Reshaping a minibinder against a Barrientosiimonas sigma factor

The starting design is a 66-residue minibinder with two helices, both lying against its target, an RNA polymerase sigma-70 factor (Sigma-E family) from Barrientosiimonas.

Target sequence: MSRATPTDRDLEELLRTYGGRLSALAWSLTGHRQDAEDLLQETFAQAIHRWERVVASRSVGAYLRTMMVNQFLTGRRRAASREVVSDAAVRDHEEAVVVDLDAAWTRDHLVRLVTRLPPRQRAVVVLRYLEELSVTETAEALRMSTGAVRSNTHRALRSLRGELEPEEDGVVAPVAPTTA

Starting binder: MSEEVLEKILEWYDEKLEELKEKYEKLKESGEDEDEELMRPVILPLFLAGRDEFRAWMEEYRRRRR

Backbone model:
């Protein structure tokens, strides 16, 4: 039995334990079903290629998360010109989603807000608020300084606040007024 | 991929959703972490969309195996 490659049982156990986290992460980063499937498949293939490192890691979940995010960022560098051309790939179907919110928002609209963020900002938002990583943990996963993580968080929150605020008179205070 | 694995993934989504809802209720009551409360209208719908997309994928996968 080779320790360099997983069995089918190993792969099923990987999916049983981490499949939900990876699926949610892939969707949250990409915002598109096909892109999420591709990212998940690419991450899985990389995990198979590096199986000995995966099983020897201090935290398999954290290792896989870092693998996926880095795969996403690498792919977005290549797809940057493609994204400029094809940003309108999201279908216009309206579904009012009231998820304990003060106002009704279409789910498609909200997903589009996140997917319009620059890839590094999107990764920071997803890691900080969906994966609930600290600034330090996020910095380590993305190989950024903590200052860069805070800066990307600040810019992302400002961008999202401008899109989410329904008030017309602009009385609402800026979300991120302080700069370094 | 076994049916058991698919159900475990859906369970994870539902459990995580409940955790996020509880987190944001506490933040709303406290009012101390305005940045995280601002993220509530973004993160919850994004997570729900992901769960619904996974459920749709699972149903399609099941149909193809029949």
């Amino acid at each position: 039995m080779s320790r360099a490659t997983p069995t089918d049982r190993d792969l099923e156990e990987l999916l049983r334990t981490y499949g939900g986290r990876l699926s949610a992460l892939a969707w949250s980063l990409t915002g598109h079903r096909q892109d999420a499937e591709d990212l998940l498949q690419e991450t899985f293939a990389q995990a198979i290629h590096r199986w000995e490192r995966v099983v020897a890691s201090r935290s398999v979940g954290a290792y896989l998360r870092t693998m996926m995010v880095n795969q996403f960022l690498t792919g977005r560098r290549r797809a940057a010109s493609r994204e400029v051309v094809s940003d309108a790939a999201v279908r216009d179907h309206e579904e009012a989603v009231v998820v304990d919110l003060d106002a009704a928002w279409t789910r498609d609209h909200l997903v589009r807000l996140v997917t319009r963020l620059p890839p590094r900002q999107r990764a920071v938002v997803v890691l900080r608020y969906l994966e609930e990583l600290s600034v330090t943990e996020t910095a380590e996963a993305l190989r950024m300084s903590t200052g860069a993580v805070r800066s990307n968080t600040h810019r992302a929150l400002r961008s999202l606040r401008g899109e989410l605020e329904p008030e017309e008179d602009g009385v609402v205070a800026p979300v991120a007024p302080t700069t370094a | 991929m076994s049916e058991e694995v698919l159900e475990k993934i859906l369970e994870w989504y539902d459990e995580k959703l409940e955790e996020l809802k509880e987190k944001y209720e506490k933040l709303k009551e406290s009012g101390e972490d305005e940045d995280e409360e601002l993220m509530r209208p973004v993160i919850l719908p994004l997570f729900l969309a992901g769960r619904d997309e996974f459920r749709a994928w699972m149903e399609e996968y099941r149909r193809r195996r029949r």

The first helix covers the target from Leu15 to Ala24. The second meets target Trp27, several leucines and, through salt bridges, Arg33 and Arg107. Every structure and outcome here is computed, not measured. Each mutant carries two swaps in the binder and is compared with the template, the best design so far.

Tyr13 hydrogen-bonds to target Ser23 and Ala24, while Leu44 has no consistent partner. After Tyr13→Lys and Leu44→Ala, does the binder attach better?

Result: No, it is predicted to attach far less well, with no reliable placement. Lysine may be a poor substitute for a ring that both packs and hydrogen-bonds.

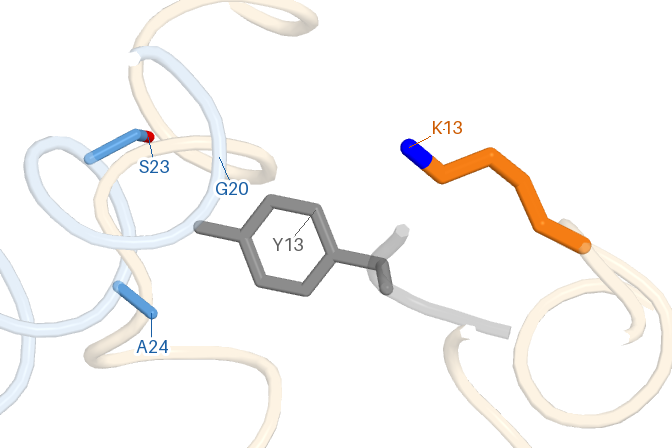
Tyr13→Lys, overlaid on the template's pose near target Gly20, Ser23 and Ala24, with old side chain gray, new orange and target blue. Throughout, dashed lines are the polar contacts of just the one model drawn; only those that persist from model to model count as bonds in the text.

Glu36 rests on target Tyr129; Leu46 meets target Trp27, Ser28 and Val114. Do Glu36→Met and Leu46→Ile impair binding?

Result: Yes, predicted binding is impaired. Both keep their partners, but binder Tyr13 loses its bond to target Ser23, and binder Leu38 leaves target Leu157. Branching near the backbone at 46 may nudge the helices.

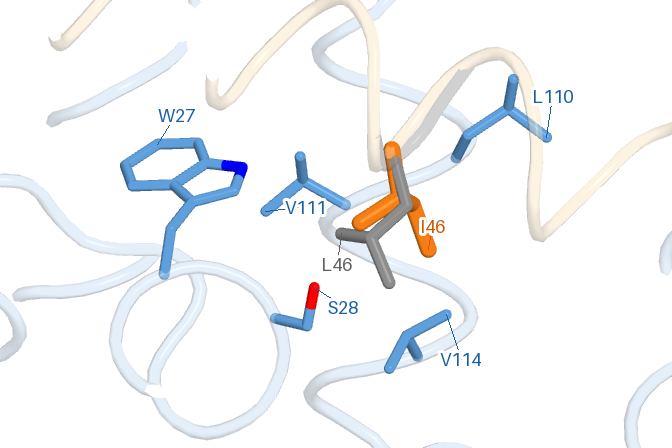
Leu46→Ile among target Trp27, Ser28, Leu110, Val111 and Val114.

Ile9 covers target Gly19 and Gly20; Ala49 touches target Trp27 and Arg107. True or false: Ile9→Gln with Ala49→Met would favor binding.

Result: False; the pair is predicted to disfavor it strongly, and placement becomes uncertain. The flat glycine patch plausibly prefers a nonpolar cover, though methionine could also be responsible.

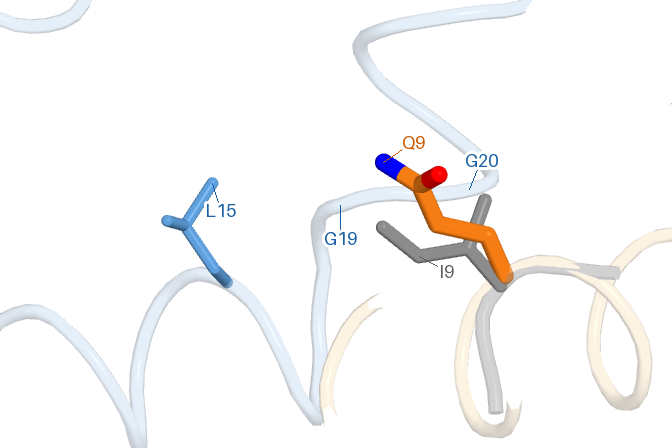
Ile9→Gln, overlaid on the template's pose near target Leu15, Gly19 and Gly20.

Leu44 lacks a regular partner, and Ala49 lies against target Trp27 and Arg107. Should we expect Leu44→Glu and Ala49→Tyr to boost binding?

Result: No, expect a steep decline. No dependable pose emerges, so contacts cannot separate the added charge from the added bulk.

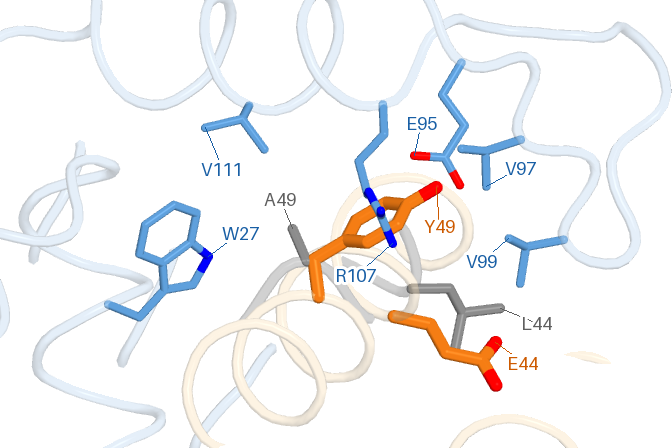
Leu44→Glu and Ala49→Tyr, overlaid on the template's pose near target Trp27, Val97 and Arg107.

Glu53 touches target Trp27 and pairs with target Arg33; Glu59 has no lasting target contact. Suppose Glu53→Asp and Glu59→Asp are introduced. What happens to binding?

Result: It is predicted to improve, and this mutant becomes the template. Asp53 keeps the same partners and Asp59 gains none. A shorter acid may hold the salt bridge with less flexibility, but the contacts show no cause.

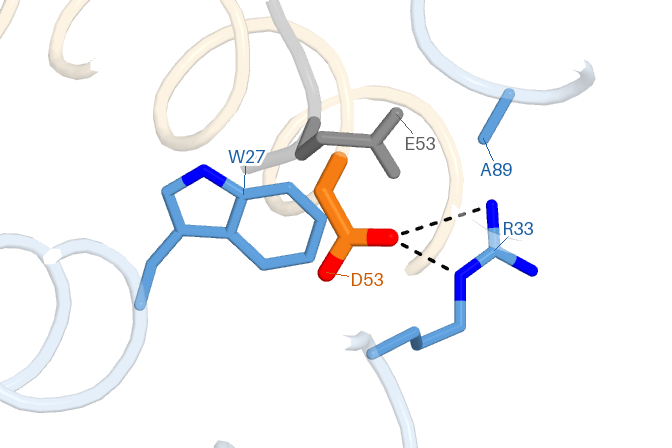
Glu53→Asp beside target Trp27, Arg33 and Ala89.

Glu34 grazes target Arg161, and Ala56 grazes target Arg33. Could Glu34→Asp and Ala56→Glu give a tighter hold?

Result: No, the predicted hold is much looser, without a trustworthy pose. An acid near Arg33 looks chemically reasonable, so the loss has no obvious explanation.

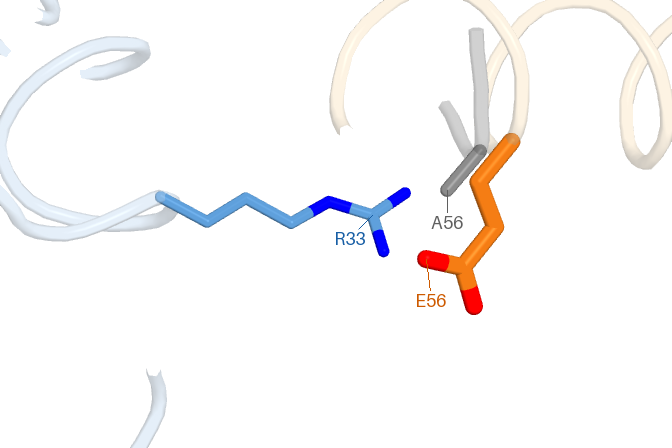
Ala56→Glu beside target Arg33.

Glu34 only brushes target Arg161, and Arg55 has no stable target contact. After Glu34→Asp and Arg55→Tyr, does the binder attach better?

Result: No, predicted attachment is far poorer and the pose unresolved. Suspicion falls on Asp34, shared with the previous mutant, perhaps because aspartate supports helices less well than glutamate.

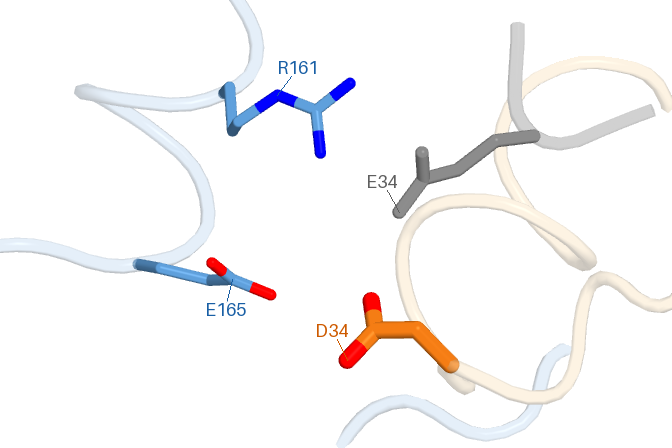
Glu34→Asp, overlaid on the template's pose near target Arg161 and Glu165.

Met39 nestles among target Val125, Tyr129, Leu157 and Leu160; Phe47 lies on target Ala24 and Leu130. Do Met39→Phe and Phe47→Tyr impair binding?

Result: Yes, severely in the prediction, which finds no convincing pose. A rigid ring may not fit where methionine bends, or tyrosine may bury an unpaired hydroxyl.

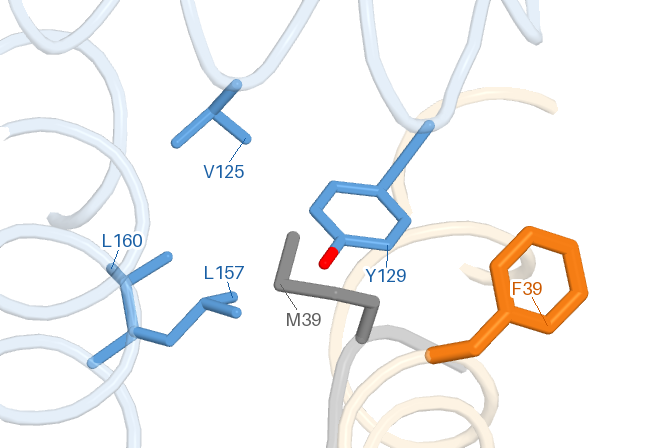
Met39→Phe among target Val125, Tyr129, Leu157 and Leu160.

Leu48 leans on target Arg107; Asp53 meets target Trp27 and Arg33. True or false: Leu48→Val with Asp53→Glu would favor binding.

Result: False; it is predicted to disfavor binding. Val48 touches target Val98 instead, and Glu53 keeps the salt bridge but stops packing against Arg33. This fits a preference for aspartate over glutamate, without isolating it.

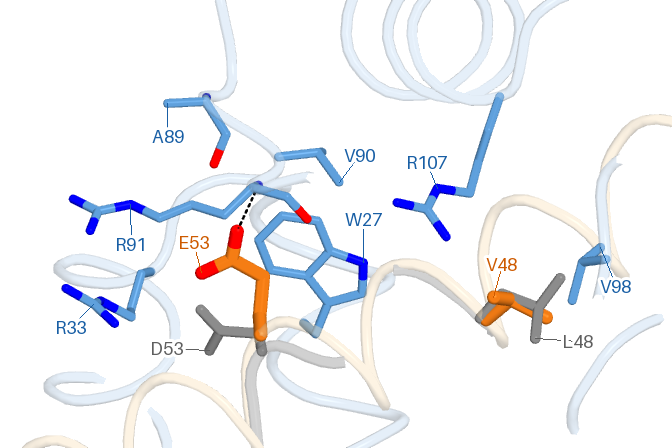
Leu48→Val and Asp53→Glu near target Trp27, Arg33, Val98 and Arg107.

Val42 touches target Val114 and Leu160; Asp52 pairs with target Arg107. Should we expect Val42→Ile and Asp52→Asn to boost binding?

Result: No, expect a large decline. Ile42 trades Val114 for target Leu164, and neutral Asn52 gives up the salt bridge, touching target Val97. Lost charge pairing and crowding are both plausible causes.

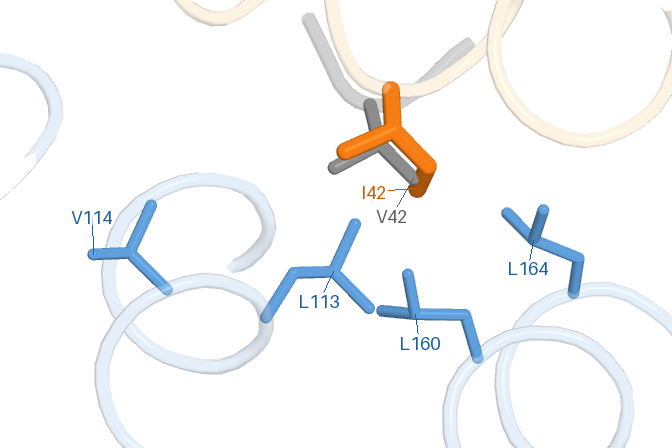
Val42→Ile among target Leu113, Val114, Leu160 and Leu164.

Ala49 rests on target Trp27, which Gly50 just reaches. Suppose Ala49→Tyr and Gly50→Ala are introduced. What happens?

Result: Binding is predicted to weaken. Ala50 packs against Trp27, and Tyr49 hydrogen-bonds to the target backbone at Glu95, Trp105 and Arg107. Yet binder Pro45 leaves target Leu110 and binder Lys16 loses its bond to target Leu130, so the new contacts may cost existing ones.

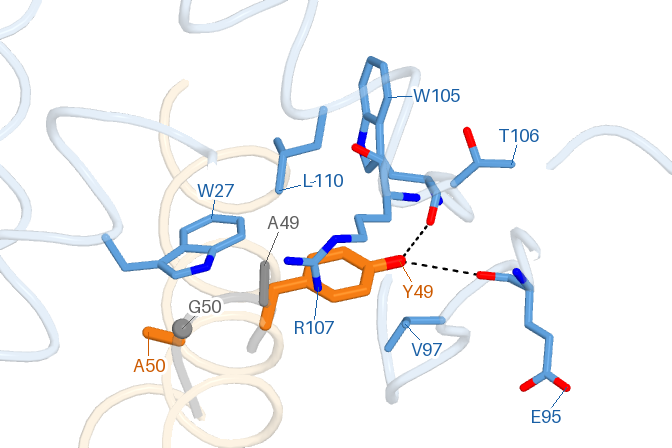
Ala49→Tyr and Gly50→Ala near target Trp27, Glu95, Trp105, Arg107 and Leu110.

Met1 lies on target Leu15, and Gly50 skims target Trp27. Could Met1→Trp and Gly50→Ser tighten the hold?

Result: No, a far looser hold is predicted. Trp1 stays on Leu15 and Ser50 presses against Trp27, whose hydrogen bond moves from the backbone of binder Leu46 to binder Asp53. Position 50 may have little room for a side chain.

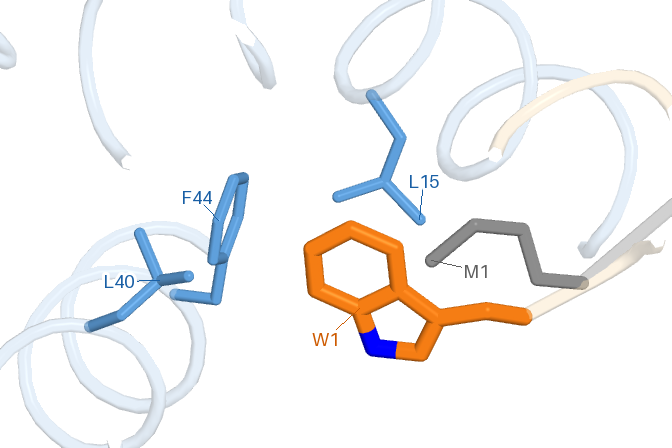
Met1→Trp near target Leu15, Leu40 and Phe44.

Ala49 touches target Trp27, while Arg51 has no persistent target partner. After Ala49→Met and Arg51→His, does the binder attach better?

Result: No, it is predicted to attach much less well, with no settled position. Both Met49 mutants behave this way, suggesting, without proving, that methionine suits this spot poorly.

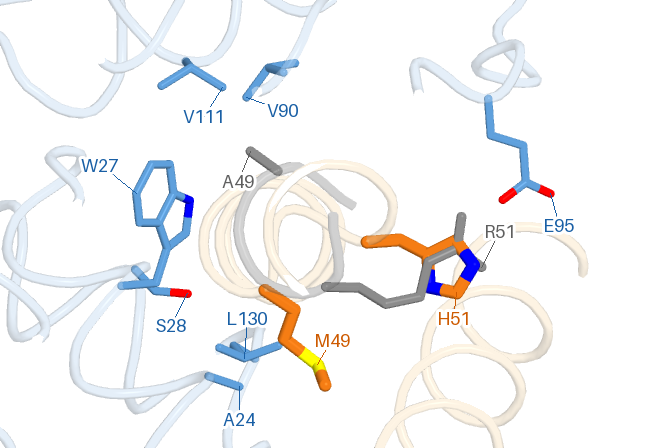
Ala49→Met and Arg51→His, overlaid on the template's pose near target Trp27, Ser28 and Val111.

Glu36 rests on target Tyr129; Leu46 meets target Trp27, Ser28 and Val111. Do Glu36→Ala and Leu46→His impair binding?

Result: Yes, predicted binding is badly impaired. Ala36 loses contact, and His46 bonds to the Ser28 backbone instead of Trp27, placing a polar ring against target Val111 and Val114. As with isoleucine, binder Tyr13 loses its Ser23 bond, suggesting that leucine seats the binder better, though both mutants also alter Glu36.

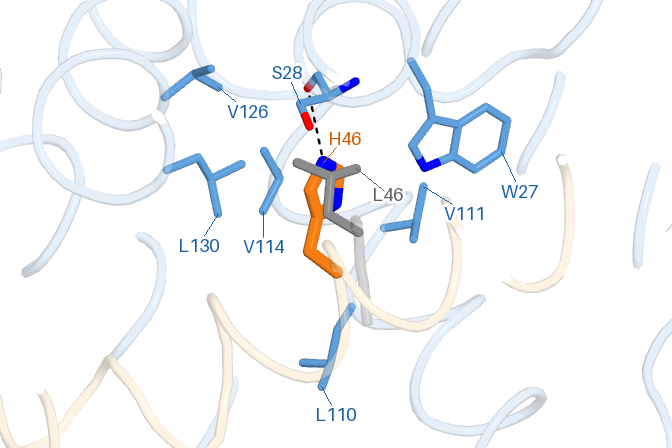
Leu46→His among target Trp27, Ser28, Val111 and Val114.

Pro41 touches target Leu101, and Ala56 just reaches target Arg33. True or false: Pro41→Tyr with Ala56→Glu would favor binding.

Result: True, by a large predicted margin, and this mutant becomes the template. The pose shifts: Tyr41 lies on target Leu164, Glu56 pairs with Arg33, and binder Asp35 hydrogen-bonds to target Tyr129. Removing proline may relax the helix while glutamate adds an anchor, but neither swap can claim sole credit. The earlier Glu56 loss now points more toward Asp34.

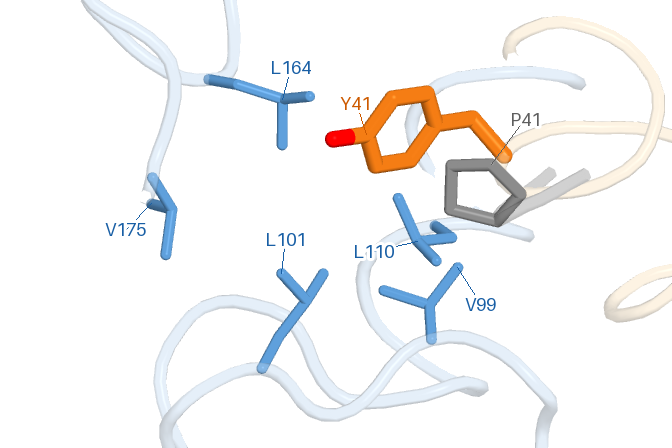
Pro41→Tyr near target Leu101, Leu110 and Leu164.

Leu20 grazes target Tyr129 and Leu130; Val42 now sits against target Val114 and Val125. Should we expect Leu20→Val and Val42→Leu to boost binding?

Result: No, expect a sharp decline. The binder shifts, Val20 loses contact, Leu42 moves to target Leu160, and binder Tyr13 leaves target Ser23. Both enlargements of Val42 lose Val114, suggesting a site sized for valine.

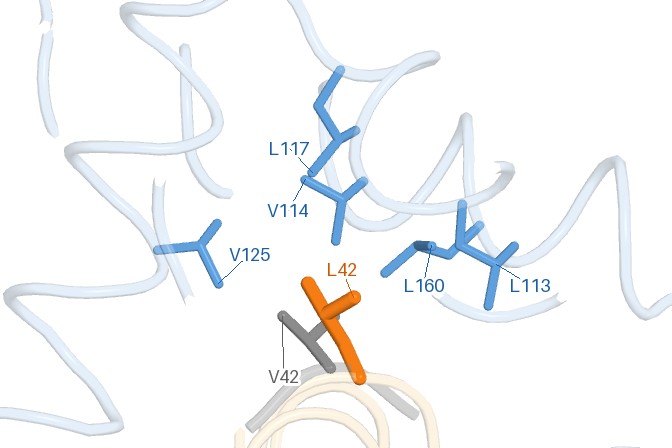
Val42→Leu among target Val114, Val125 and Leu160.

Pro45 touches target Leu110; Asp53 meets target Trp27 and Arg33. Suppose Pro45→Tyr and Asp53→Lys are introduced. What happens?

Result: Little change is predicted, and the template stays. In a shifted pose, Tyr45 keeps Leu110, reaches target Arg107 and bonds to the backbone of target Val175, while Lys53 loses Arg33. Gains may offset losses, or Glu56 may make the acid at 53 dispensable.

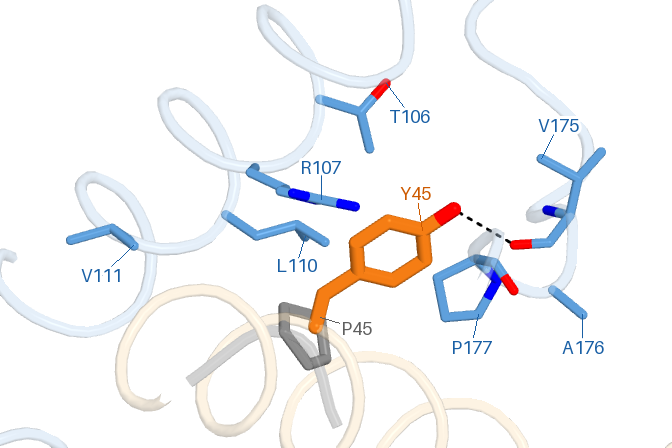
Pro45→Tyr near target Arg107, Leu110 and Val175.

Met1 brushes target Leu15; Ala49 touches target Trp27 and Arg107. Could Met1→Pro and Ala49→Gln give a tighter hold?

Result: No, the predicted hold stays similar, and the template is kept. Pro1 remains peripheral. Gln49 hydrogen-bonds to Arg107, perhaps offsetting the lost bond between binder Leu46 and Trp27. Size alone therefore seems not to govern position 49.

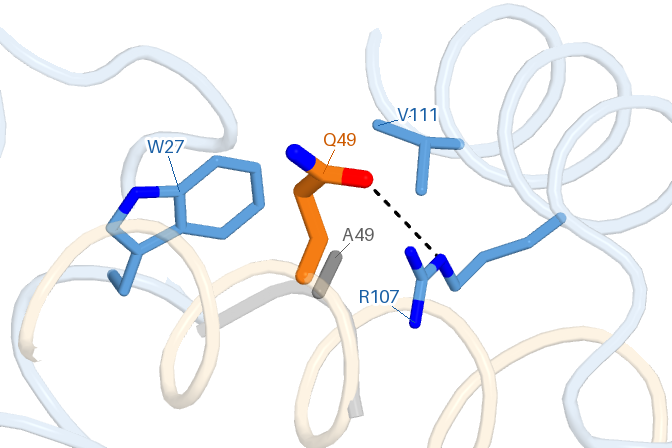
Ala49→Gln beside target Trp27, Arg107 and Val111.

The best design carries Pro41→Tyr, Glu53→Asp, Ala56→Glu and Glu59→Asp. It is predicted to bind far better than the start, with a confidently modelled interface.

Final binder: MSEEVLEKILEWYDEKLEELKEKYEKLKESGEDEDEELMRYVILPLFLAGRDDFREWMDEYRRRRR

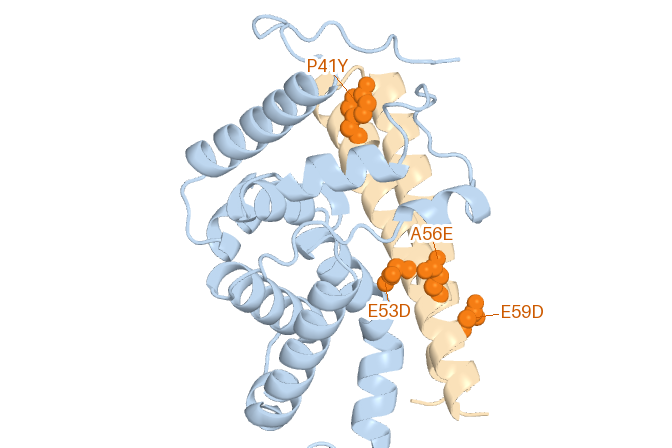
The final complex, with target pale blue, binder pale orange and side chains that differ from the start as orange spheres.

The predictions favor a closely fitted nonpolar core with charge pairs around it, although paired swaps make each preference an inference. On the binder's first helix, keep Ile9 and Trp12 over the target's glycine patch, and the hydrogen-bonding ring of Tyr13 at target Ser23 and Ala24. On the second, they favor flexible Met39 on target Tyr129, Tyr41 on target Leu164, compact Val42 and Leu46 at target Val114, and Phe47 on target Leu130. Binder acids suit the target's arginines: Asp52 for Arg107, and Asp53 with Glu56 for Arg33.

Near target Trp27, the predictions favor binder Gly50 and alanine or glutamine at 49. Avoid methionine or tyrosine at 49, larger residues at 42, polar replacements in the core and aspartate at 34, and do not assume that more contacts mean stronger predicted binding.